The target was the FAD-binding FR-type domain of IrtA, a mycobactin import ATP-binding/permease protein from Mycobacterium tuberculosis.

Target sequence: ARDHTATVIETISIAPHFVRVRMVSPTLFQDAEAEPAAWLRFWFPDPNGSNTEFQRAYTISEADPAAGRFAVDVVLHDPAGPASSWARTVKPGATIAVMSLMGSSRFD

The binder was an 80-residue minibinder with this starting sequence: QKEESEIEQAVKDIMLLYKAHGGGPKALKAALSNLLEDGMSKKEVMKVLKKMRRAARKKGDKSLEKAVLNGIAVLKSMPN

Modelled complex:
Amino acid sequence: ARDHTATVIETISIAPHFVRVRMVSPTLFQDAEAEPAAWLRFWFPDPNGSNTEFQRAYTISEADPAAGRFAVDVVLHDPAGPASSWARTVKPGATIAVMSLMGSSRFD
Amino acid sequence: QKEESEIEQAVKDIMLLYKAHGGGPKALKAALSNLLEDGMSKKEVMKVLKKMRRAARKKGDKSLEKAVLNGIAVLKSMPN
């Protein structure tokens, strides 16, 4: 597994329960297994404050690979999971670990 | 009972946003998979999708019906 760091540029409320999170990573699209529209897996912090991190998968909704920019869309459901909790409060400049799962859906 | 209502609302929100904004089948798959990973039952999500399909068909809402059919196909492709 190859973890990359993504930095949040902005969050956009595209509907009352749906947020687009725009990010940049200098290394994600340099990975031979990562492509635009790939499945990405993020390590989200535990909203309850423990040291446990939770992996959740998202696909890219916007991509500019030359700039290393991309976006994912997060549904804000209740009760909230780790990704929903993160997306509600995250600020520009926050970082998150991400890895590409490009090939996994092709082998299922 | 409340859990079923929360599942219904979550699935409706996903399908209406998918209908309105797109994002393709990969985005839809990720959104539905995250619901299952957060503990919602695949069986209950499927029941809601099938209910939505019937309602959309009755109302002649072909755009929503197509979106919901995509959701059903995507959910079926997921491991149990």
């Amino acid at each position: 597994a190859r973890d990359h760091t993504a930095t949040v540029i902005e969050t956009i409320s595209i509907a009352p329960h749906f947020v687009r999170v725009r990010m940049v990573s200098p290394t994600l699209f340099q990975d031979a297994e990562a492509e635009p529209a790939a499945w990405l897996r993020f390590w989200f912090p535990d909203p309850n404050g423990s040291n446990t991190e939770f992996q959740r998968a998202y696909t890219i909704s916007e991509a500019d690979p030359a700039a290393g920019r991309f976006a994912v869309d997060v549904v804000l459901h209740d009760p909230a999971g780790p990704a929903s909790s993160w997306a509600r409060t995250v600020k520009p400049g926050a970082t998150i670990a991400v890895m590409s799962l490009m090939g996994s859906s092709r082998f299922d | 009972q409340k859990e079923e209502s929360e599942i219904e609302q979550a699935v409706k929100d996903i399908m209406l946003l998918y209908k309105a904004h797109g994002g393709g089948p990969k985005a839809l798959k990720a959104a539905l998979s995250n619901l299952l990973e957060d503990g919602m039952s695949k069986k209950e999500v499927m029941k809601v999708l099938k209910k939505m399909r019937r309602a959309a068909r009755k109302k002649g809402d072909k755009s929503l019906e197509k979106a919901v059919l995509n959701g059903i196909a995507v959910l079926k492709s997921m491991p149990n």

The target site consisted mainly of strands, which presented aromatic residues (F18, W39, Y58), small or aliphatic ones (A57, T59, S61, V75) and charged ones (R20, R56, D73). Loop residues, including H17, H77, D78 and P79, completed the surface. All structures and outcomes described here were computed, not measured. Each design was compared with the best one up to that point, called the parent sequence.

## Design 1: E6R

E6R reversed a charge in helix 1 of the starting binder, which had no reliable pose from which to read contacts. The change was predicted to impair binding and was dropped. The variant could not be placed with confidence either, so no structural explanation was available.

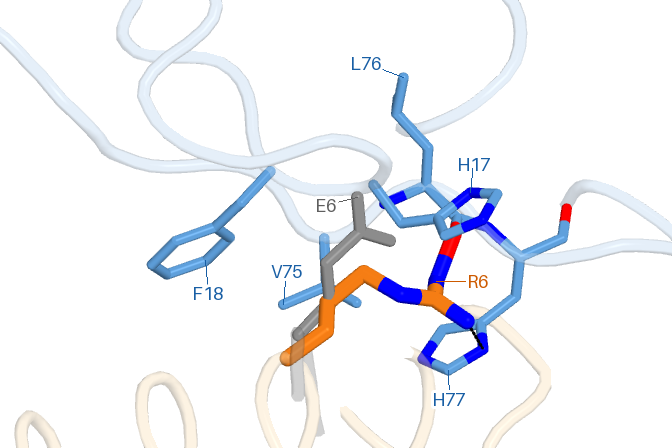
E6R near target H17, F18, V75, L76 and H77, with the old binder overlaid on the new pose (old side chain gray, new orange, target residues blue). These views use one predicted model apiece and draw its polar contacts as dashes; the text follows the consensus of the predictions, so the two can differ.

## Design 2: A30F

A30F replaced a helix 2 alanine whose contacts were likewise undefined. The modelled interaction became far stronger, and this design became the parent sequence. The binder now adopted a defined pose, with F30 against target W39, A57, Y58 and T59. The phenyl ring probably anchored the helix by covering a partly aromatic patch that a methyl group could not fill.

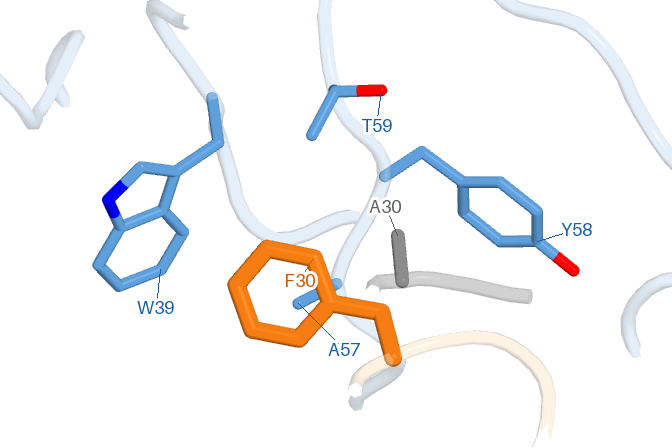
A30F with target W39, A57, Y58 and T59.

## Design 3: A20V

A20V enlarged a helix 1 residue that had no consistent contact with the target. Predicted binding was essentially unchanged, and the parent sequence was retained. V20 did not engage the target either, which probably explained the neutral result, although binder Q9 and D13 gained contact with target H17.

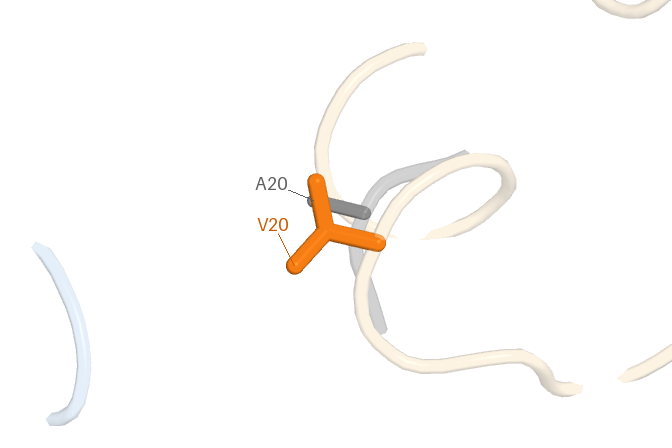
A20V, with no target residue close enough to be drawn.

## Design 4: F30W

F30W enlarged the binder ring that lay against target W39, A57, Y58 and T59. It was computed to be strongly unfavorable and was discarded. W30 kept W39 and A57 and reached target F107, but lost Y58 and T59, while binder K26 left W39. The indole was probably too large to sit where the phenyl ring had.

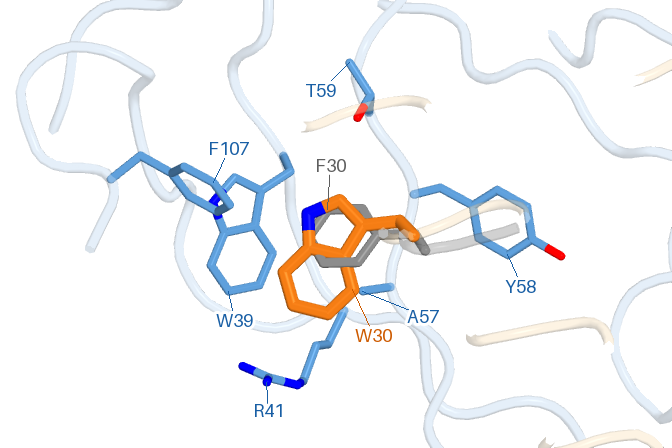
F30W with target W39, R41, A57, Y58, T59 and F107.

## Design 5: M40K

M40K placed a charge at a binder loop position where methionine rested on target H77. The design underperformed in silico, so M40 stayed. K40 only grazed target H77, D78 and P79 and formed no salt bridge with D78. Methionine's uncharged, polarizable side chain may have been a better partner for the histidine ring.

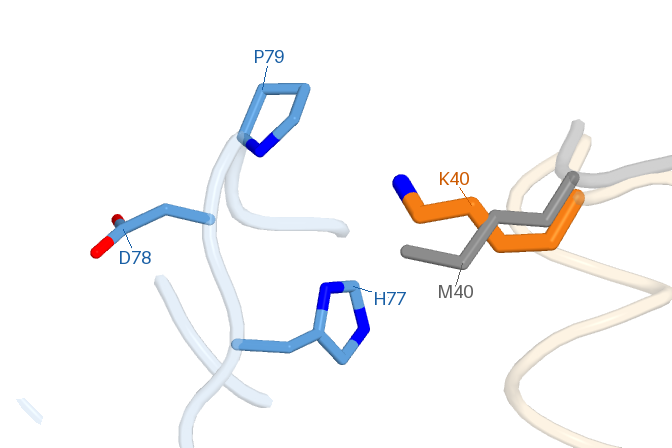
M40K with target H77, D78 and P79.

## Design 6: H21Q

H21Q replaced a helix 1 histidine that contacted the target's I14 and F18. The modelled interaction weakened, and the change was not kept. Q21 held on to F18 but lost target I14, suggesting that a flexible amide covered this nonpolar surface less well than a flat ring.

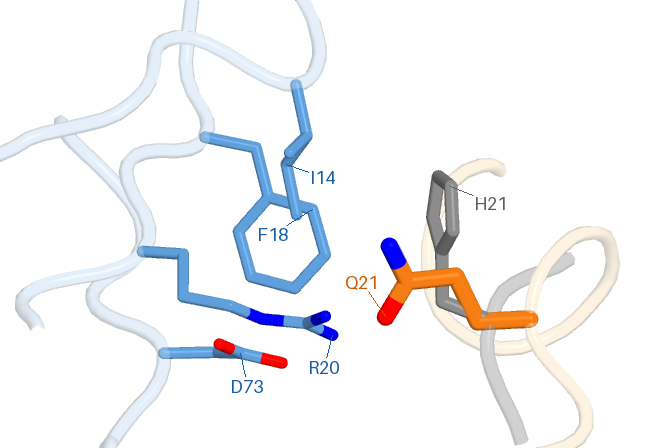
H21Q with target I14, F18, R20 and D73.

## Design 7: I14W

I14W altered the binder's own I14, in helix 1, which touched target V75. The change was predicted to be severely damaging and was dropped. W14 reached both V75 and target F18, but binder E6 lost its packing against target D78 and P79, and binder H21 lost F18. The bulky indole probably displaced helix 1, costing more than its added contact returned.

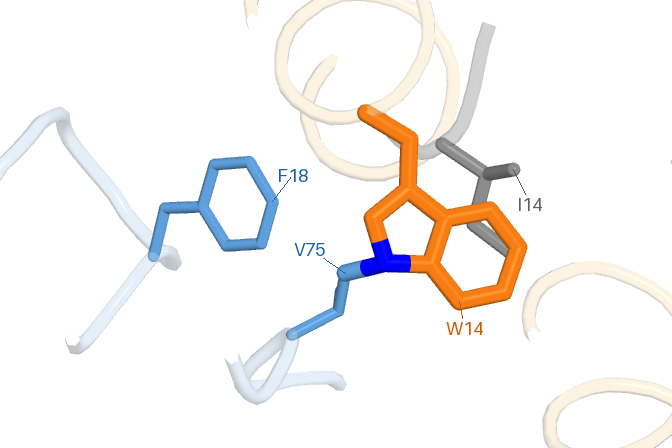
I14W with target F18 and V75.

## Design 8: E6A

E6A shortened the helix 1 glutamate that lay against target D78 and P79. This was computed to be unfavorable, and E6 was retained. A6 scarcely reached either residue, and the salt bridge from binder E37 to target R56 disappeared. Removing an acid beside D78 might have been expected to help, yet both alanine and arginine underperformed. Glutamate may have offered a particular fit or stabilized the helix, but the contacts did not settle this.

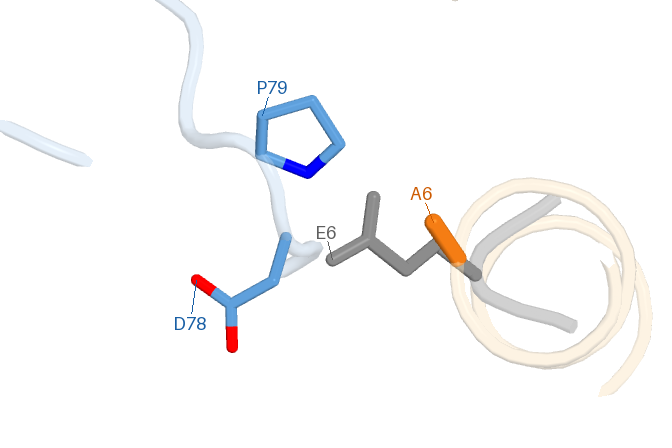
E6A with target D78 and P79.

## Design 9: N34E

N34E introduced an acid in helix 2, where asparagine touched target R56. It was predicted to impair binding greatly and was discarded. Despite the prospect of pairing with arginine, the binder no longer had a reliable pose. The longer, charged side chain may have been hard to accommodate one turn from binder F30, though no dependable contacts remained to support that idea.

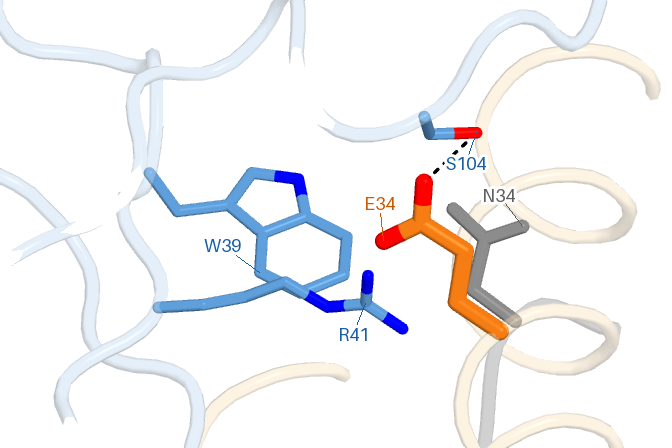
N34E near target W39, R41 and S104, with the old binder overlaid on the new pose.

## Design 10: A27L

A27L enlarged a helix 2 alanine that sat against target T59. The modelled interaction got weaker, leaving the parent sequence in place. Although larger, L27 made only marginal contact with T59, and neighboring binder K26 lost that residue. Leucine probably kept the helix from approaching the strand closely.

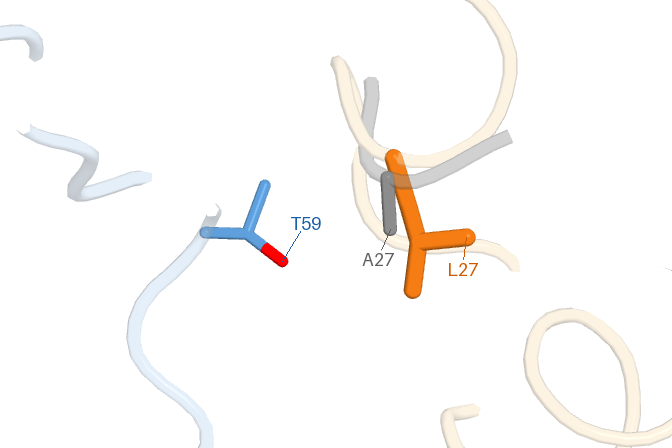
A27L with target T59.

## Design 11: I14L

I14L exchanged the helix 1 isoleucine on target V75 for its isomer. The design underperformed by a wide margin in silico and was set aside. L14 still touched V75, but binder E6, H21 and K26 lost target P79, F18 and T59, respectively. As with tryptophan, E6 also sat close to the like charge of target D78. Both results suggested that isoleucine's β-branched shape helped position the helix.

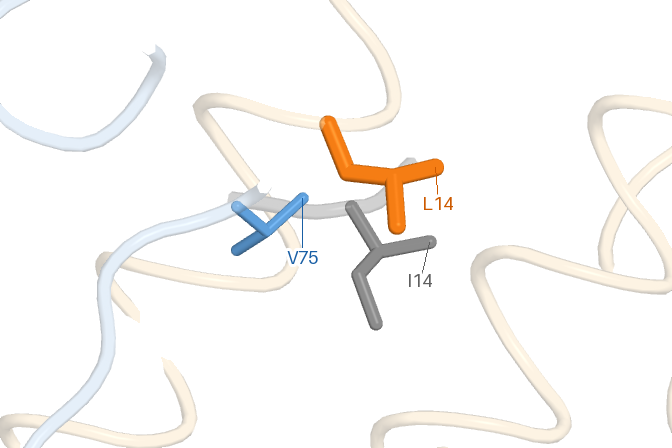
I14L with target V75.

## Design 12: A27S

A27S added a hydroxyl to the binder alanine facing target T59. The change was predicted to be damaging and was not carried forward. S27 kept that contact, but binder K26 again lost it. Taken with the leucine result, this implied a preference for a side chain that was both small and nonpolar.

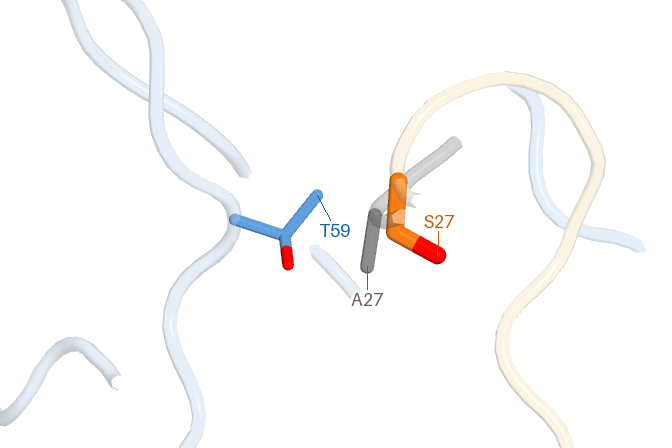
A27S with target T59.

## Design 13: G24N

G24N replaced a glycine in the loop between binder helices 1 and 2 that had no persistent target contact. It was predicted to improve binding and joined A30F in the parent sequence. N24 only brushed target P36, A37 and T59, but contacts along helix 1 were rearranged. Binder D13, L16 and L17 gained target V75, F18 and D73, respectively, while binder E6, I14 and H21 lost P79, V75 and F18. The benefit may therefore have come from a less flexible loop that reseated the helix.

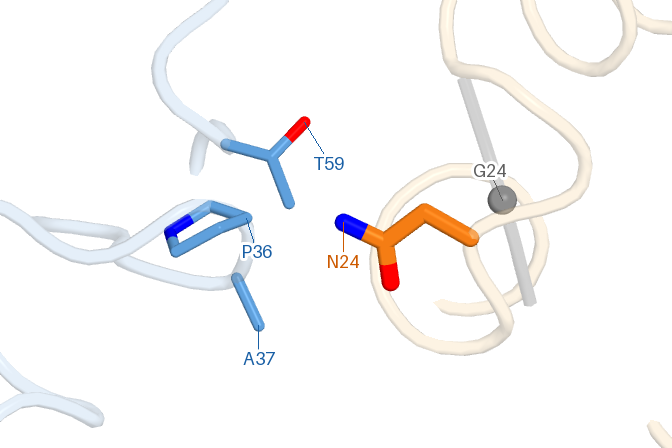
G24N with target P36, A37 and T59.

## Design 14: A20V

A20V was tested again, now in a parent sequence where binder A20 lightly touched target F18. The change was computed to be favorable and was carried forward. V20 packed against F18, with no contacts gained or lost elsewhere. The contrast with design 3 suggested that G24N had brought this position close enough for valine's extra methyl groups to reach the ring.

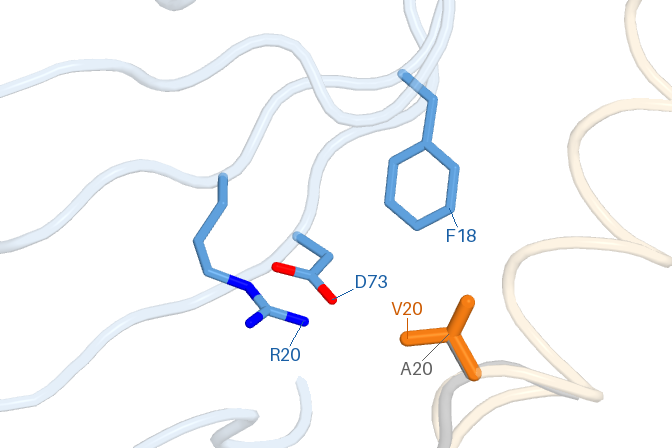
A20V with target F18, R20 and D73.

## Design 15: L35H

L35H put a polar ring in place of the helix 2 leucine that contacted target H77. A weaker modelled interaction resulted, and L35 was kept. H35 touched target V75 as well as H77, but binder N34 exchanged its hydrogen bond to target Y58 for one to the backbone of target A57. That shift, or the cost of partly burying a polar group, may have outweighed the extra contact.

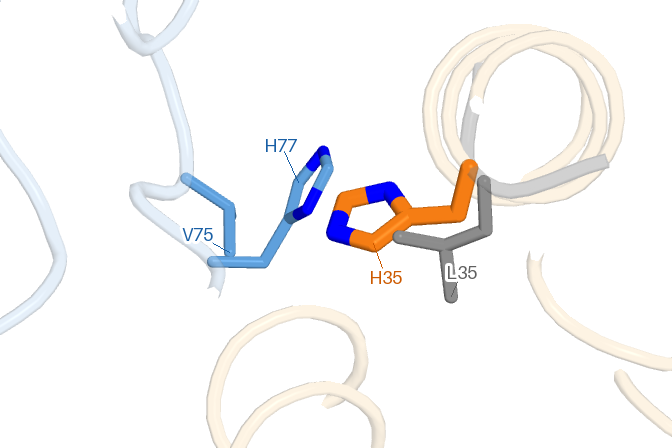
L35H with target V75 and H77.

## Design 16: L16V

L16V shortened a helix 1 side chain that lay on target F18. It was predicted to be tolerated but offered no clear gain, so the parent sequence stood. V16 still contacted F18, while binder V20 lost that ring and binder N24 settled against target A37. These small differences plausibly offset each other.

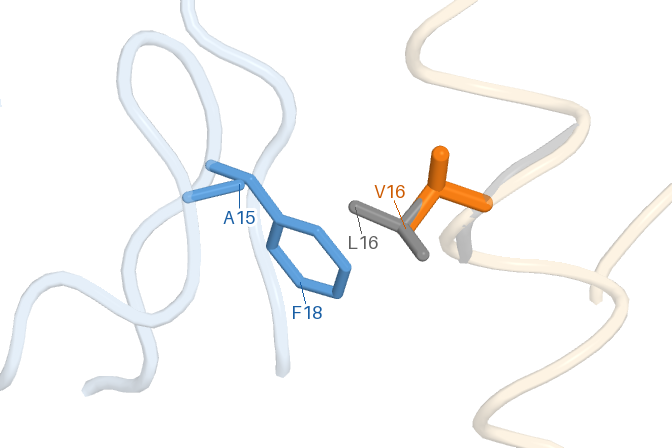
L16V with target A15 and F18.

## Final design and target preferences

The best design was design 14, carrying A20V+G24N+A30F. It far outperformed the starting binder in silico and had a confidently predicted interface.

Final sequence: QKEESEIEQAVKDIMLLYKVHGGNPKALKFALSNLLEDGMSKKEVMKVLKKMRRAARKKGDKSLEKAVLNGIAVLKSMPN

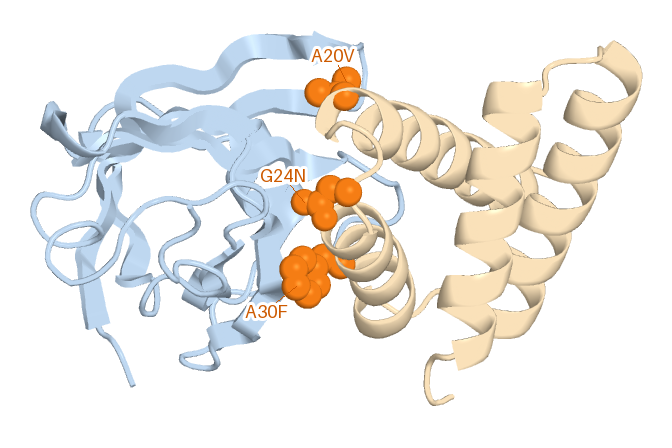
The final complex, with the target pale blue, the binder pale orange and the side chains that differ from the start as orange spheres.

On binder helix 2, the predictions favored phenylalanine at position 30, covering target W39, A57, Y58 and T59. It was flanked by a small nonpolar A27 against target T59 and a neutral N34 hydrogen-bonded to target Y58. Nonpolar L35 and M40 were preferred beside target H77. Binder E37 and D38 formed salt bridges with target R56, and binder K26 lay on target W39, although these positions were never varied.

On helix 1, the predictions favored aliphatic side chains around target F18, supplied by L16, L17 and V20. Valine served about as well as leucine at 16, whereas valine at 20 helped only with asparagine at loop position 24. Binder H21 hydrogen-bonded to target T59 and D73 in the final model. It was preferred to its tested replacement, as were binder E6 and I14, though all three were tested before G24N altered their contacts.

The predictions disfavored added bulk at binder positions 14, 27 and 30, new charges at 34 and 40, and polar groups at 27 and 35. Even leucine for isoleucine at 14 carried a large computed penalty, suggesting that side-chain shape mattered at this site as well as hydrophobicity.